# Edit by edit through a minibinder against NusB

The target is the transcription antitermination protein NusB from Salmonella gallinarum: MKPAARRRARECAVQALYSWQLSQNDIADVEYQFLAEQDVKDVDVLYFRELLSGVATNSAYLDGLMKPYLSRLLEELGQVEKAVLRIALFELSKRSDVPYKVAINEAIELAKTFGAEDSHKFVNGVLDKAAPVIRPNKK

The starting minibinder had 67 residues: RNIYLFLVKAEKVPSGEFEAFMREFAELGPEAARLAAELLEAYRESPEAVLEVVRQYLRELVRRLRR

This is the structural model for those sequences.
Amino acid sequence: MKPAARRRARECAVQALYSWQLSQNDIADVEYQFLAEQDVKDVDVLYFRELLSGVATNSAYLDGLMKPYLSRLLEELGQVEKAVLRIALFELSKRSDVPYKVAINEAIELAKTFGAEDSHKFVNGVLDKAAPVIRPNKK
Amino acid sequence: RNIYLFLVKAEKVPSGEFEAFMREFAELGPEAARLAAELLEAYRESPEAVLEVVRQYLRELVRRLRR
Repeated sequence: MKPAARRRARECAVQALYSWQLSQNDIADVEYQFLAEQDVKDVDVLYFRELLSGVATNSAYLDGLMKPYLSRLLEELGQVEKAVLRIALFELSKRSDVPYKVAINEAIELAKTFGAEDSHKFVNGVLDKAAPVIRPNKK
Repeated sequence: RNIYLFLVKAEKVPSGEFEAFMREFAELGPEAARLAAELLEAYRESPEAVLEVVRQYLRELVRRLRR
């Protein structure tokens, strides 16, 4: 699948995870609603679904990976920053086909697209500390 | 237009720009216009009220597909 289609899938995942985090609906219902209403012709839909299911199923684990490096409580994170970090940590910990630098760079780009002015600096700071622990070989 | 993108960004809009952002959002269509009015009313109360409007809207989207 093309890298651009995976990037679109990550962008969709941020939006769907934002909804999931706020609404308290089941992730399967959020996924279904998103795919029913959004134009996904340029999206790697299988990867989008993998990101949603993977983050939702592993959310406590992923939150644990970032928690030592947060400058504030997990509950105080913006919903966008939380979603972006969860996606990146899922890719680093569970998707060996996603290169180390790609997972980090994509997270920074998502934070620029969806987050506040300084969100990408925050995301980068957390990942600079967490990613080497998850993938010591940086591959 | 992607209503999710506007909802995601509404939370971070500077206070002086919120009304202008809601006018832009309302141009997406009648549903967006109604939601923008609710968000503007909530914004005058508190940031928490804005988030509650967003939360209820996202729940309603899912309920519509399951009815």

The site on NusB includes a helix bearing Q15, Y18, S19 and L22, a helical stretch from D29 to E37, and the helix-loop junctions at G78 to V80 and T113 to A116. All structures and binding outcomes here were computed rather than measured. In each round, a script edited the best design so far, called the working design.

## Round 1: K12S+L58Y

K12 sat in binder helix 1 and L58 in helix 4, with unknown contacts because the starting design could not be placed reliably. After K12S+L58Y, the binder was predicted to hold the target far more tightly, and this became the working design.

S12 lay against target G115 and A116, hydrogen bonding to the A116 backbone. Y58 packed against target Y18 and S19 and made a backbone hydrogen bond to N25. A small residue plausibly suited the loop and a ring the helix face, though neither edit was isolated here.

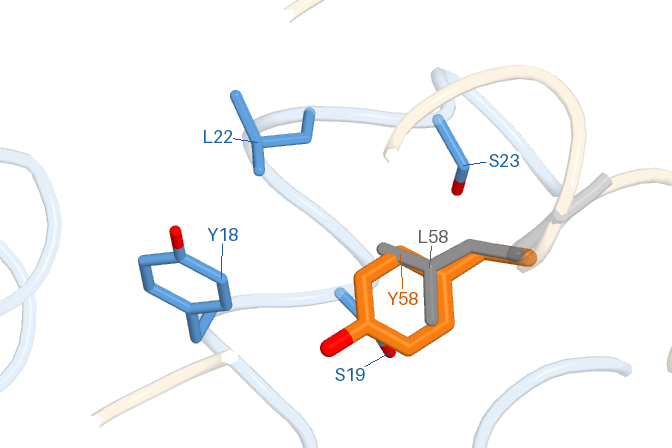
L58Y beside target Y18, S19 and L22, with the old side chain gray, the new one orange and target residues blue. Each close-up shows one of several predicted models, with close polar atoms joined by dashes; some don't hold up in repeat predictions, and the text doesn't count them.

## Round 2: V54K

V54, in binder helix 4, rested against target L22. The predicted outcome for engagement was a large improvement, and V54K was kept. K54 packed against both L22 and Y18 of the target and hydrogen bonded to Y18. Lysine's long hydrocarbon stem probably preserved the nonpolar contact while bringing its amine within reach of the tyrosine.

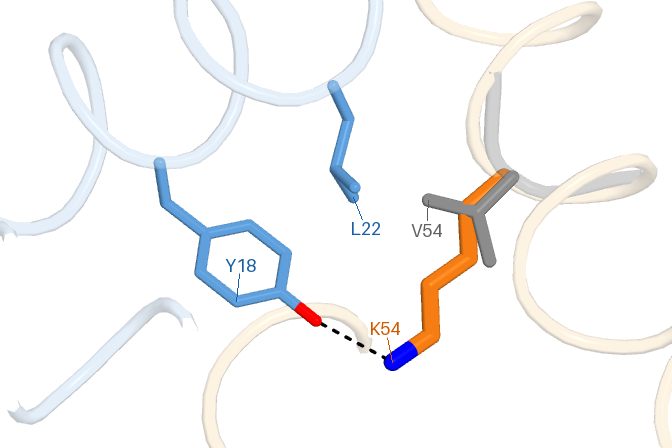
V54K with target Y18 and L22.

## Round 3: R66N

R66, in the binder's terminal loop, formed a salt bridge with target D29. For modelled binding, R66N was inconsequential, and it was not adopted. N66 found no lasting partner, suggesting that the bridge was worth little, as is common for exposed charge pairs.

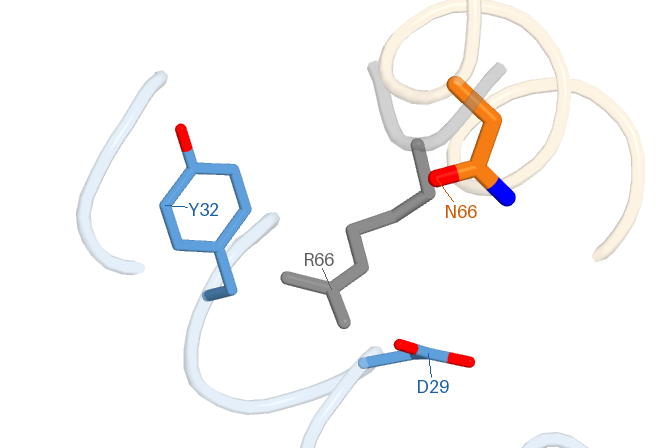
R66N near target D29 and Y32.

## Round 4: E11Q+R55F

E11, in binder helix 1, touched target Y18, G78 and Q79, hydrogen bonding to Y18 and the Q79 and V80 backbone. R55, in helix 4, hydrogen bonded to the backbone of target L22. For this variant, predicted binding deteriorated sharply, and both edits were dropped.

No reliable pose emerged. Glutamine lacks the negative charge that can suit backbone NH groups at the start of a helix, but losing the arginine may also have mattered.

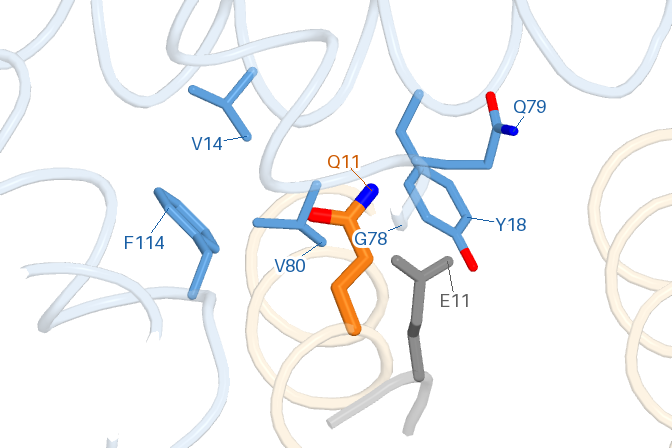
E11Q laid onto the earlier pose, near target Y18, Q79 and V80.

## Round 5: L5V+Y58S

L5, in binder helix 1, touched target F114, while Y58 covered target Y18, S19 and L22. After L5V+Y58S, the binder was expected to hold on far more loosely, so the working design stood.

V5 touched target Q15 instead, and S58 kept only the backbone hydrogen bond. Binder L51 and K54 also lost their packing. Shrinking both side chains probably left too much nonpolar surface uncovered.

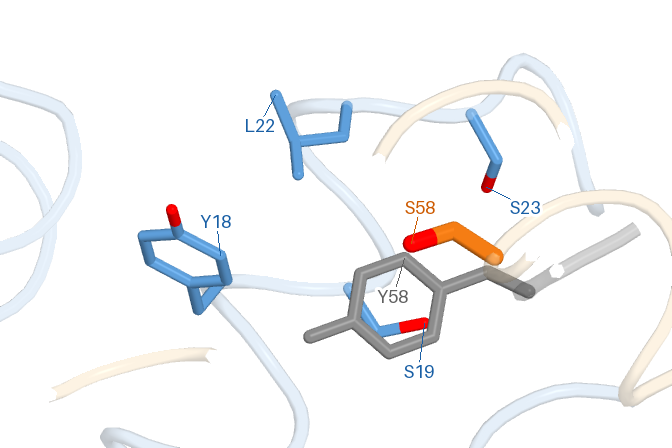
Y58S beside target Y18, S19 and L22.

## Round 6: R1Q+Y58L

R1, at the binder's N-terminus, had no persistent contact, whereas Y58 lay across target Y18, S19 and L22. The computed outcome for engagement was a loss, and neither edit was kept.

Q1 only grazed target E37 and Q38. L58 still reached target S19 and L22, but neither it nor binder K54 packed against Y18, a likely source of the cost.

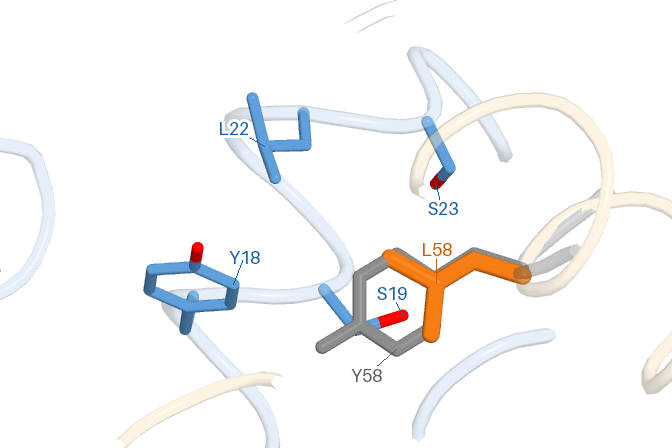
Y58L with target Y18, S19, L22 and S23.

## Round 7: R1M+L5Y

Binder R1 had no regular partner, and L5 leaned on target F114. For predicted binding, R1M+L5Y was beneficial, and both edits entered the working design.

M1 also lacked a lasting contact. Y5 retained target F114 and added a backbone hydrogen bond to Q15, while binder K9 gained packing against F114 and a hydrogen bond to the T113 backbone. The contacts point to the tyrosine settling helix 1, although it was never tested alone.

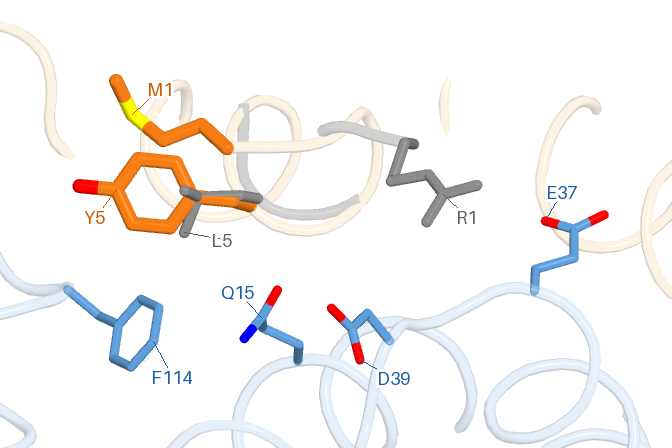
R1M+L5Y near target Q15, E37, D39 and F114.

## Round 8: E11D+L51A

Binder E11 packed against and hydrogen bonded to target Y18, Q79 and V80, and L51, in helix 4, touched target L22. After E11D+L51A, the modelled binder held on about as tightly as the working design, which stayed in place.

D11 kept its grip on Y18 but no longer reached Q79 or V80, and A51 only brushed L22. Binder K9 gained a hydrogen bond to the backbone of target G115. A shorter acid apparently sufficed, perhaps because charge mattered more than the exact bonds.

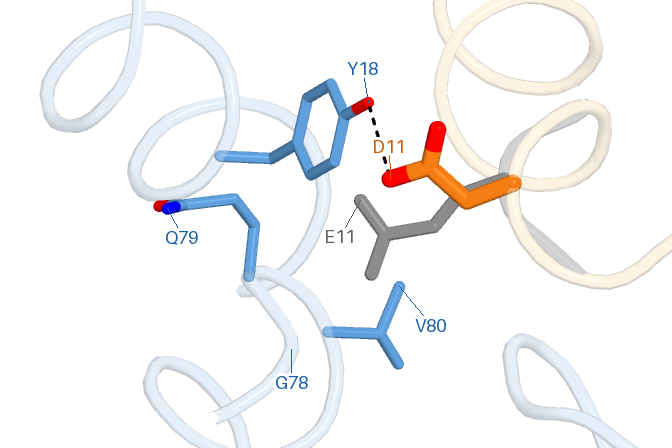
E11D beside target Y18, Q79 and V80.

## Round 9: L7F+S12M

In binder helix 1, L7 grazed target Y18, while S12 nestled against target G115 and A116 and hydrogen bonded to the F114 and A116 backbone. For this variant, computed binding deteriorated, and it was set aside.

F7 remained peripheral. M12 added packing against target V80 but lost serine's hydrogen bonds, and binder E11 lost its hold on V80. Methionine may have crowded a spot better suited to a small hydroxyl.

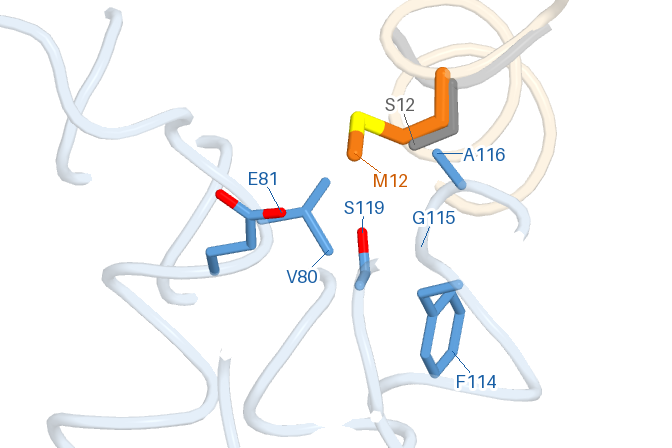
S12M among target V80, F114, G115 and A116.

## Round 10: Y58L

Binder Y58, spanning target Y18, S19 and L22, was now edited alone. The predicted outcome for engagement was a loss, so tyrosine stayed. L58 touched S19 and L22 but missed Y18, as in round 6. This isolated the value of the tyrosine, which probably came from its ring reaching the target's ring.

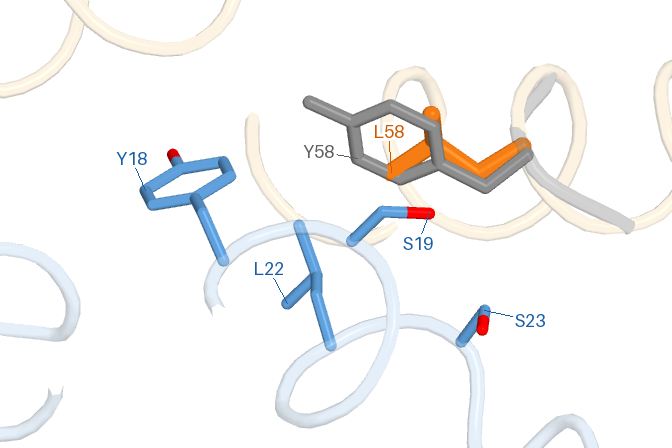
Y58L against target Y18, S19 and L22.

## Round 11: V8M+Y58L

V8, in binder helix 1, sat among target Q15, Y18 and F114, and Y58 covered target Y18, S19 and L22. For modelled binding, the pair was inconsequential, and it was not carried forward.

L58 again missed Y18, but M8 kept valine's contacts and extended to target V14 and V80. Since Y58L alone had hurt the same working design, V8M apparently compensated, perhaps by filling more nonpolar space.

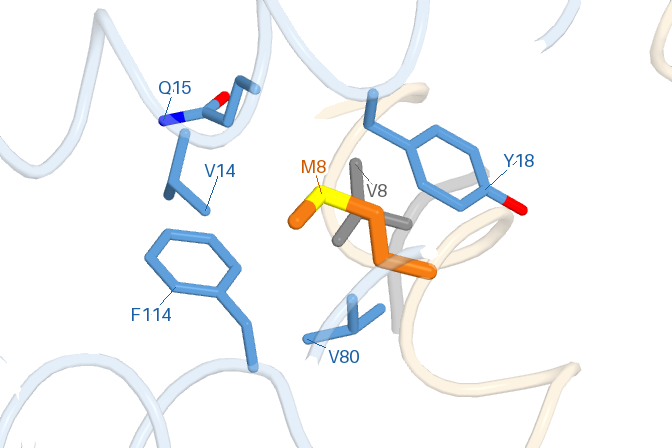
V8M among target V14, Q15, Y18, V80 and F114.

## Round 12: Y5N+V8W

Binder Y5 and V8 both contacted target Q15 and F114, with V8 also touching Y18. For the Y5N+V8W variant, binding was predicted to deteriorate, and the edits were discarded.

Both new residues hydrogen bonded to target Q15, but N5 lost F114 and W8 packed against nothing new. Binder K9 also lost its bond to target T113. The missing ring at position 5, the rigid bulk at position 8, or both could have been responsible.

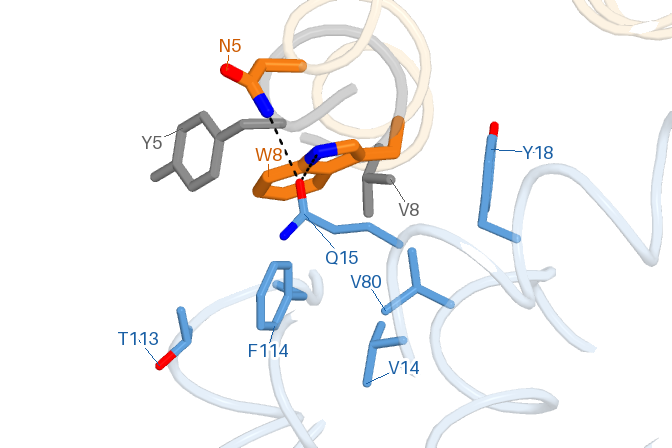
Y5N+V8W near target Q15, Y18, T113 and F114.

## Round 13: E11M

Binder E11 linked target Y18 to the Q79 and V80 backbone. After E11M, the binder was predicted to hold on far more loosely, and glutamate was retained. The variant could not be docked with confidence. Methionine has similar reach but no carboxylate, so this single edit suggested that the site needed the acidic group itself.

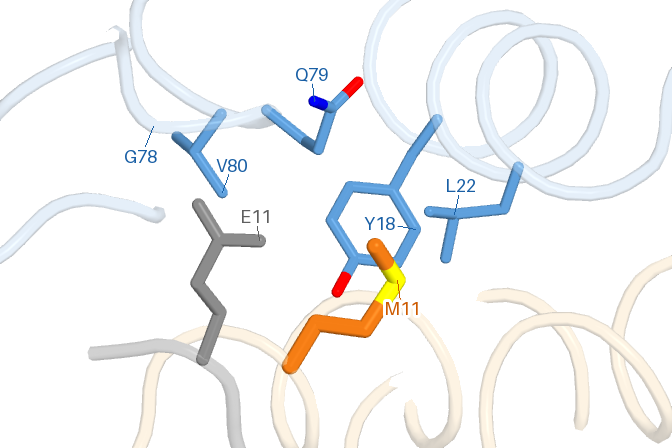
E11M laid onto the earlier pose, beside target Y18, Q79 and V80.

## Round 14: L51W

Binder L51 rested on target L22. The computed outcome for engagement was essentially no change, and leucine stayed. W51 packed against target Q79 instead, while binder Y4 and R55 picked up target Q38 and S23, respectively. This position seemed roomy enough to trade one contact for another.

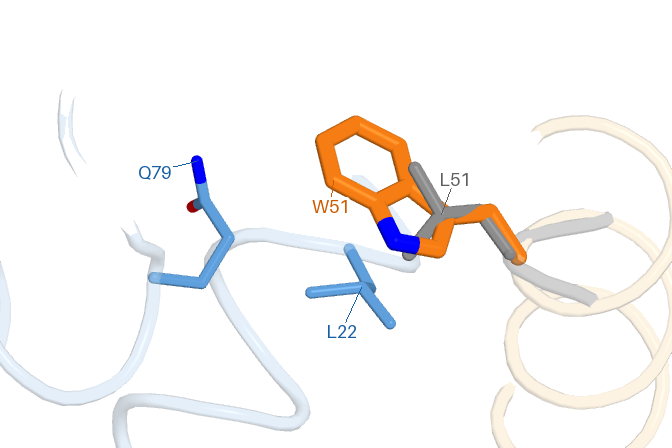
L51W with target L22 and Q79.

## Round 15: L7Q+E11L

Binder L7 skimmed target Y18, while E11 hydrogen bonded to target Y18, Q79 and V80. For predicted binding, L7Q+E11L was very harmful, and it was rejected.

Q7 stayed marginal, L11 made no sustained contact, and binder S12 lost its hydrogen bond to target A116. Given round 13, removal of the acid was the likelier cause.

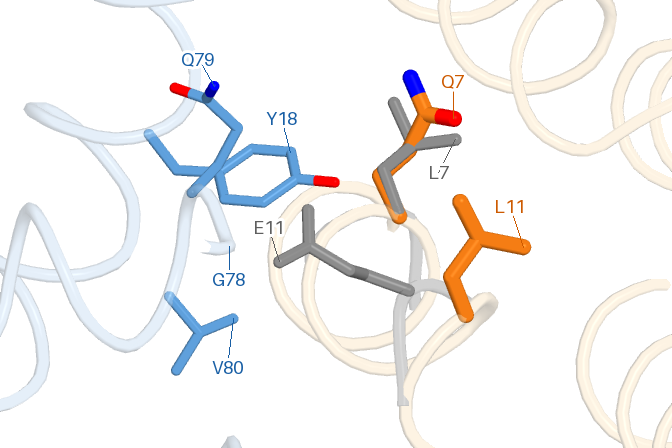
L7Q+E11L near target Y18, G78, Q79 and V80.

## Round 16: E11W+S12H

Binder E11 held target Y18, Q79 and V80, and S12 held the target backbone at F114 and A116. For this variant, modelled binding deteriorated greatly, leaving the working design unchanged. There was no trustworthy pose to inspect, but bulky rings plausibly suited neither of these close approaches to the target backbone.

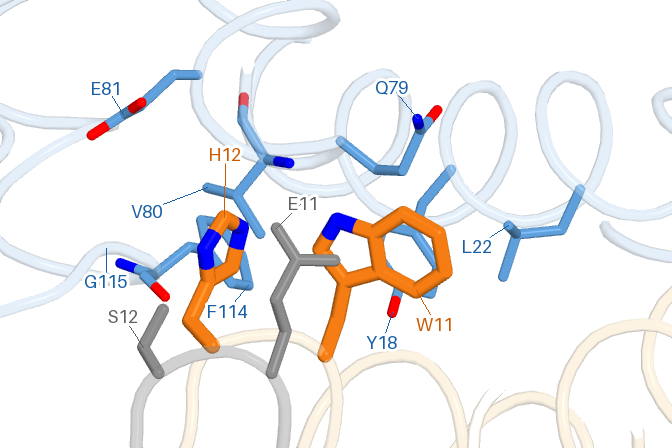
E11W+S12H laid onto the earlier pose, near target Y18, V80, F114 and G115.

## Round 17: L51Y+L61S

In binder helix 4, L51 touched target L22 and L61 touched target Q33. After L51Y+L61S, the binder was expected to hold on about as tightly as before, and neither edit was adopted. Y51 reached both L22 and Q79 of the target, and S61 still met Q33. Both positions seemed tolerant, though opposing effects could have cancelled.

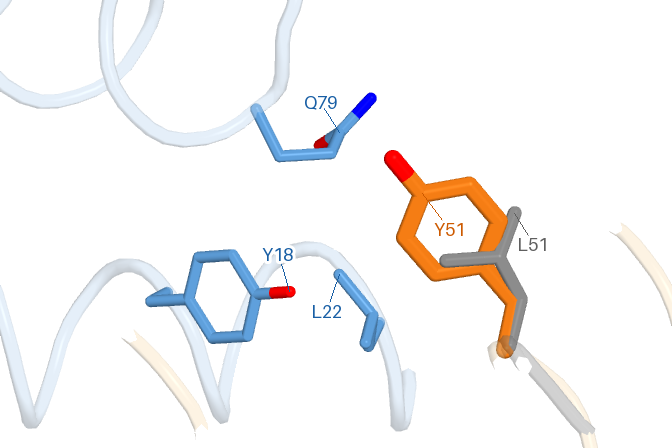
L51Y beside target Y18, L22 and Q79.

## Round 18: L61V

Binder L61 lay against target Q33. The predicted outcome for engagement was no appreciable change, so leucine remained. V61 preserved the contact, suggesting that it did not require leucine's length.

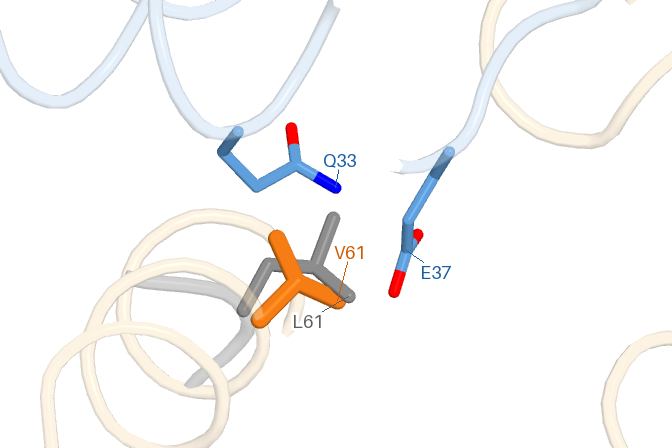
L61V near target Q33 and E37.

## The best design and what NusB wants

The working design from round 7 was best overall, carrying R1M+L5Y+K12S+V54K+L58Y. It had a confidently modelled interface and was predicted to bind far better than the start.

Its sequence: MNIYYFLVKAESVPSGEFEAFMREFAELGPEAARLAAELLEAYRESPEAVLEVKRQYYRELVRRLRR

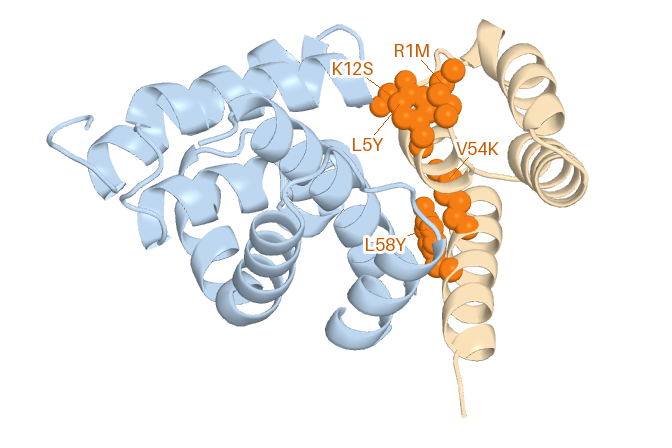
The final complex, with NusB pale blue, the binder pale orange and side chains that differ from the start as orange spheres.

The predictions favor a binder that surrounds target Y18 using helices 1 and 4. On helix 1, they favor an acid at position 11, facing target Y18, Q79 and V80, and a small hydrogen-bonding residue such as serine at position 12, beside target G115 and A116. Position 8 suits valine or flexible methionine, and position 5 appears to suit tyrosine against target F114. The evidence for positions 5, 8 and 12 comes from paired edits.

On helix 4, the predictions favor lysine at position 54 and tyrosine at position 58, both covering target Y18 and L22. Binder positions 51, 61 and 66 look forgiving. The changes to avoid are removing the acid at position 11, putting bulk at position 12, and shrinking position 58 without making up the packing elsewhere.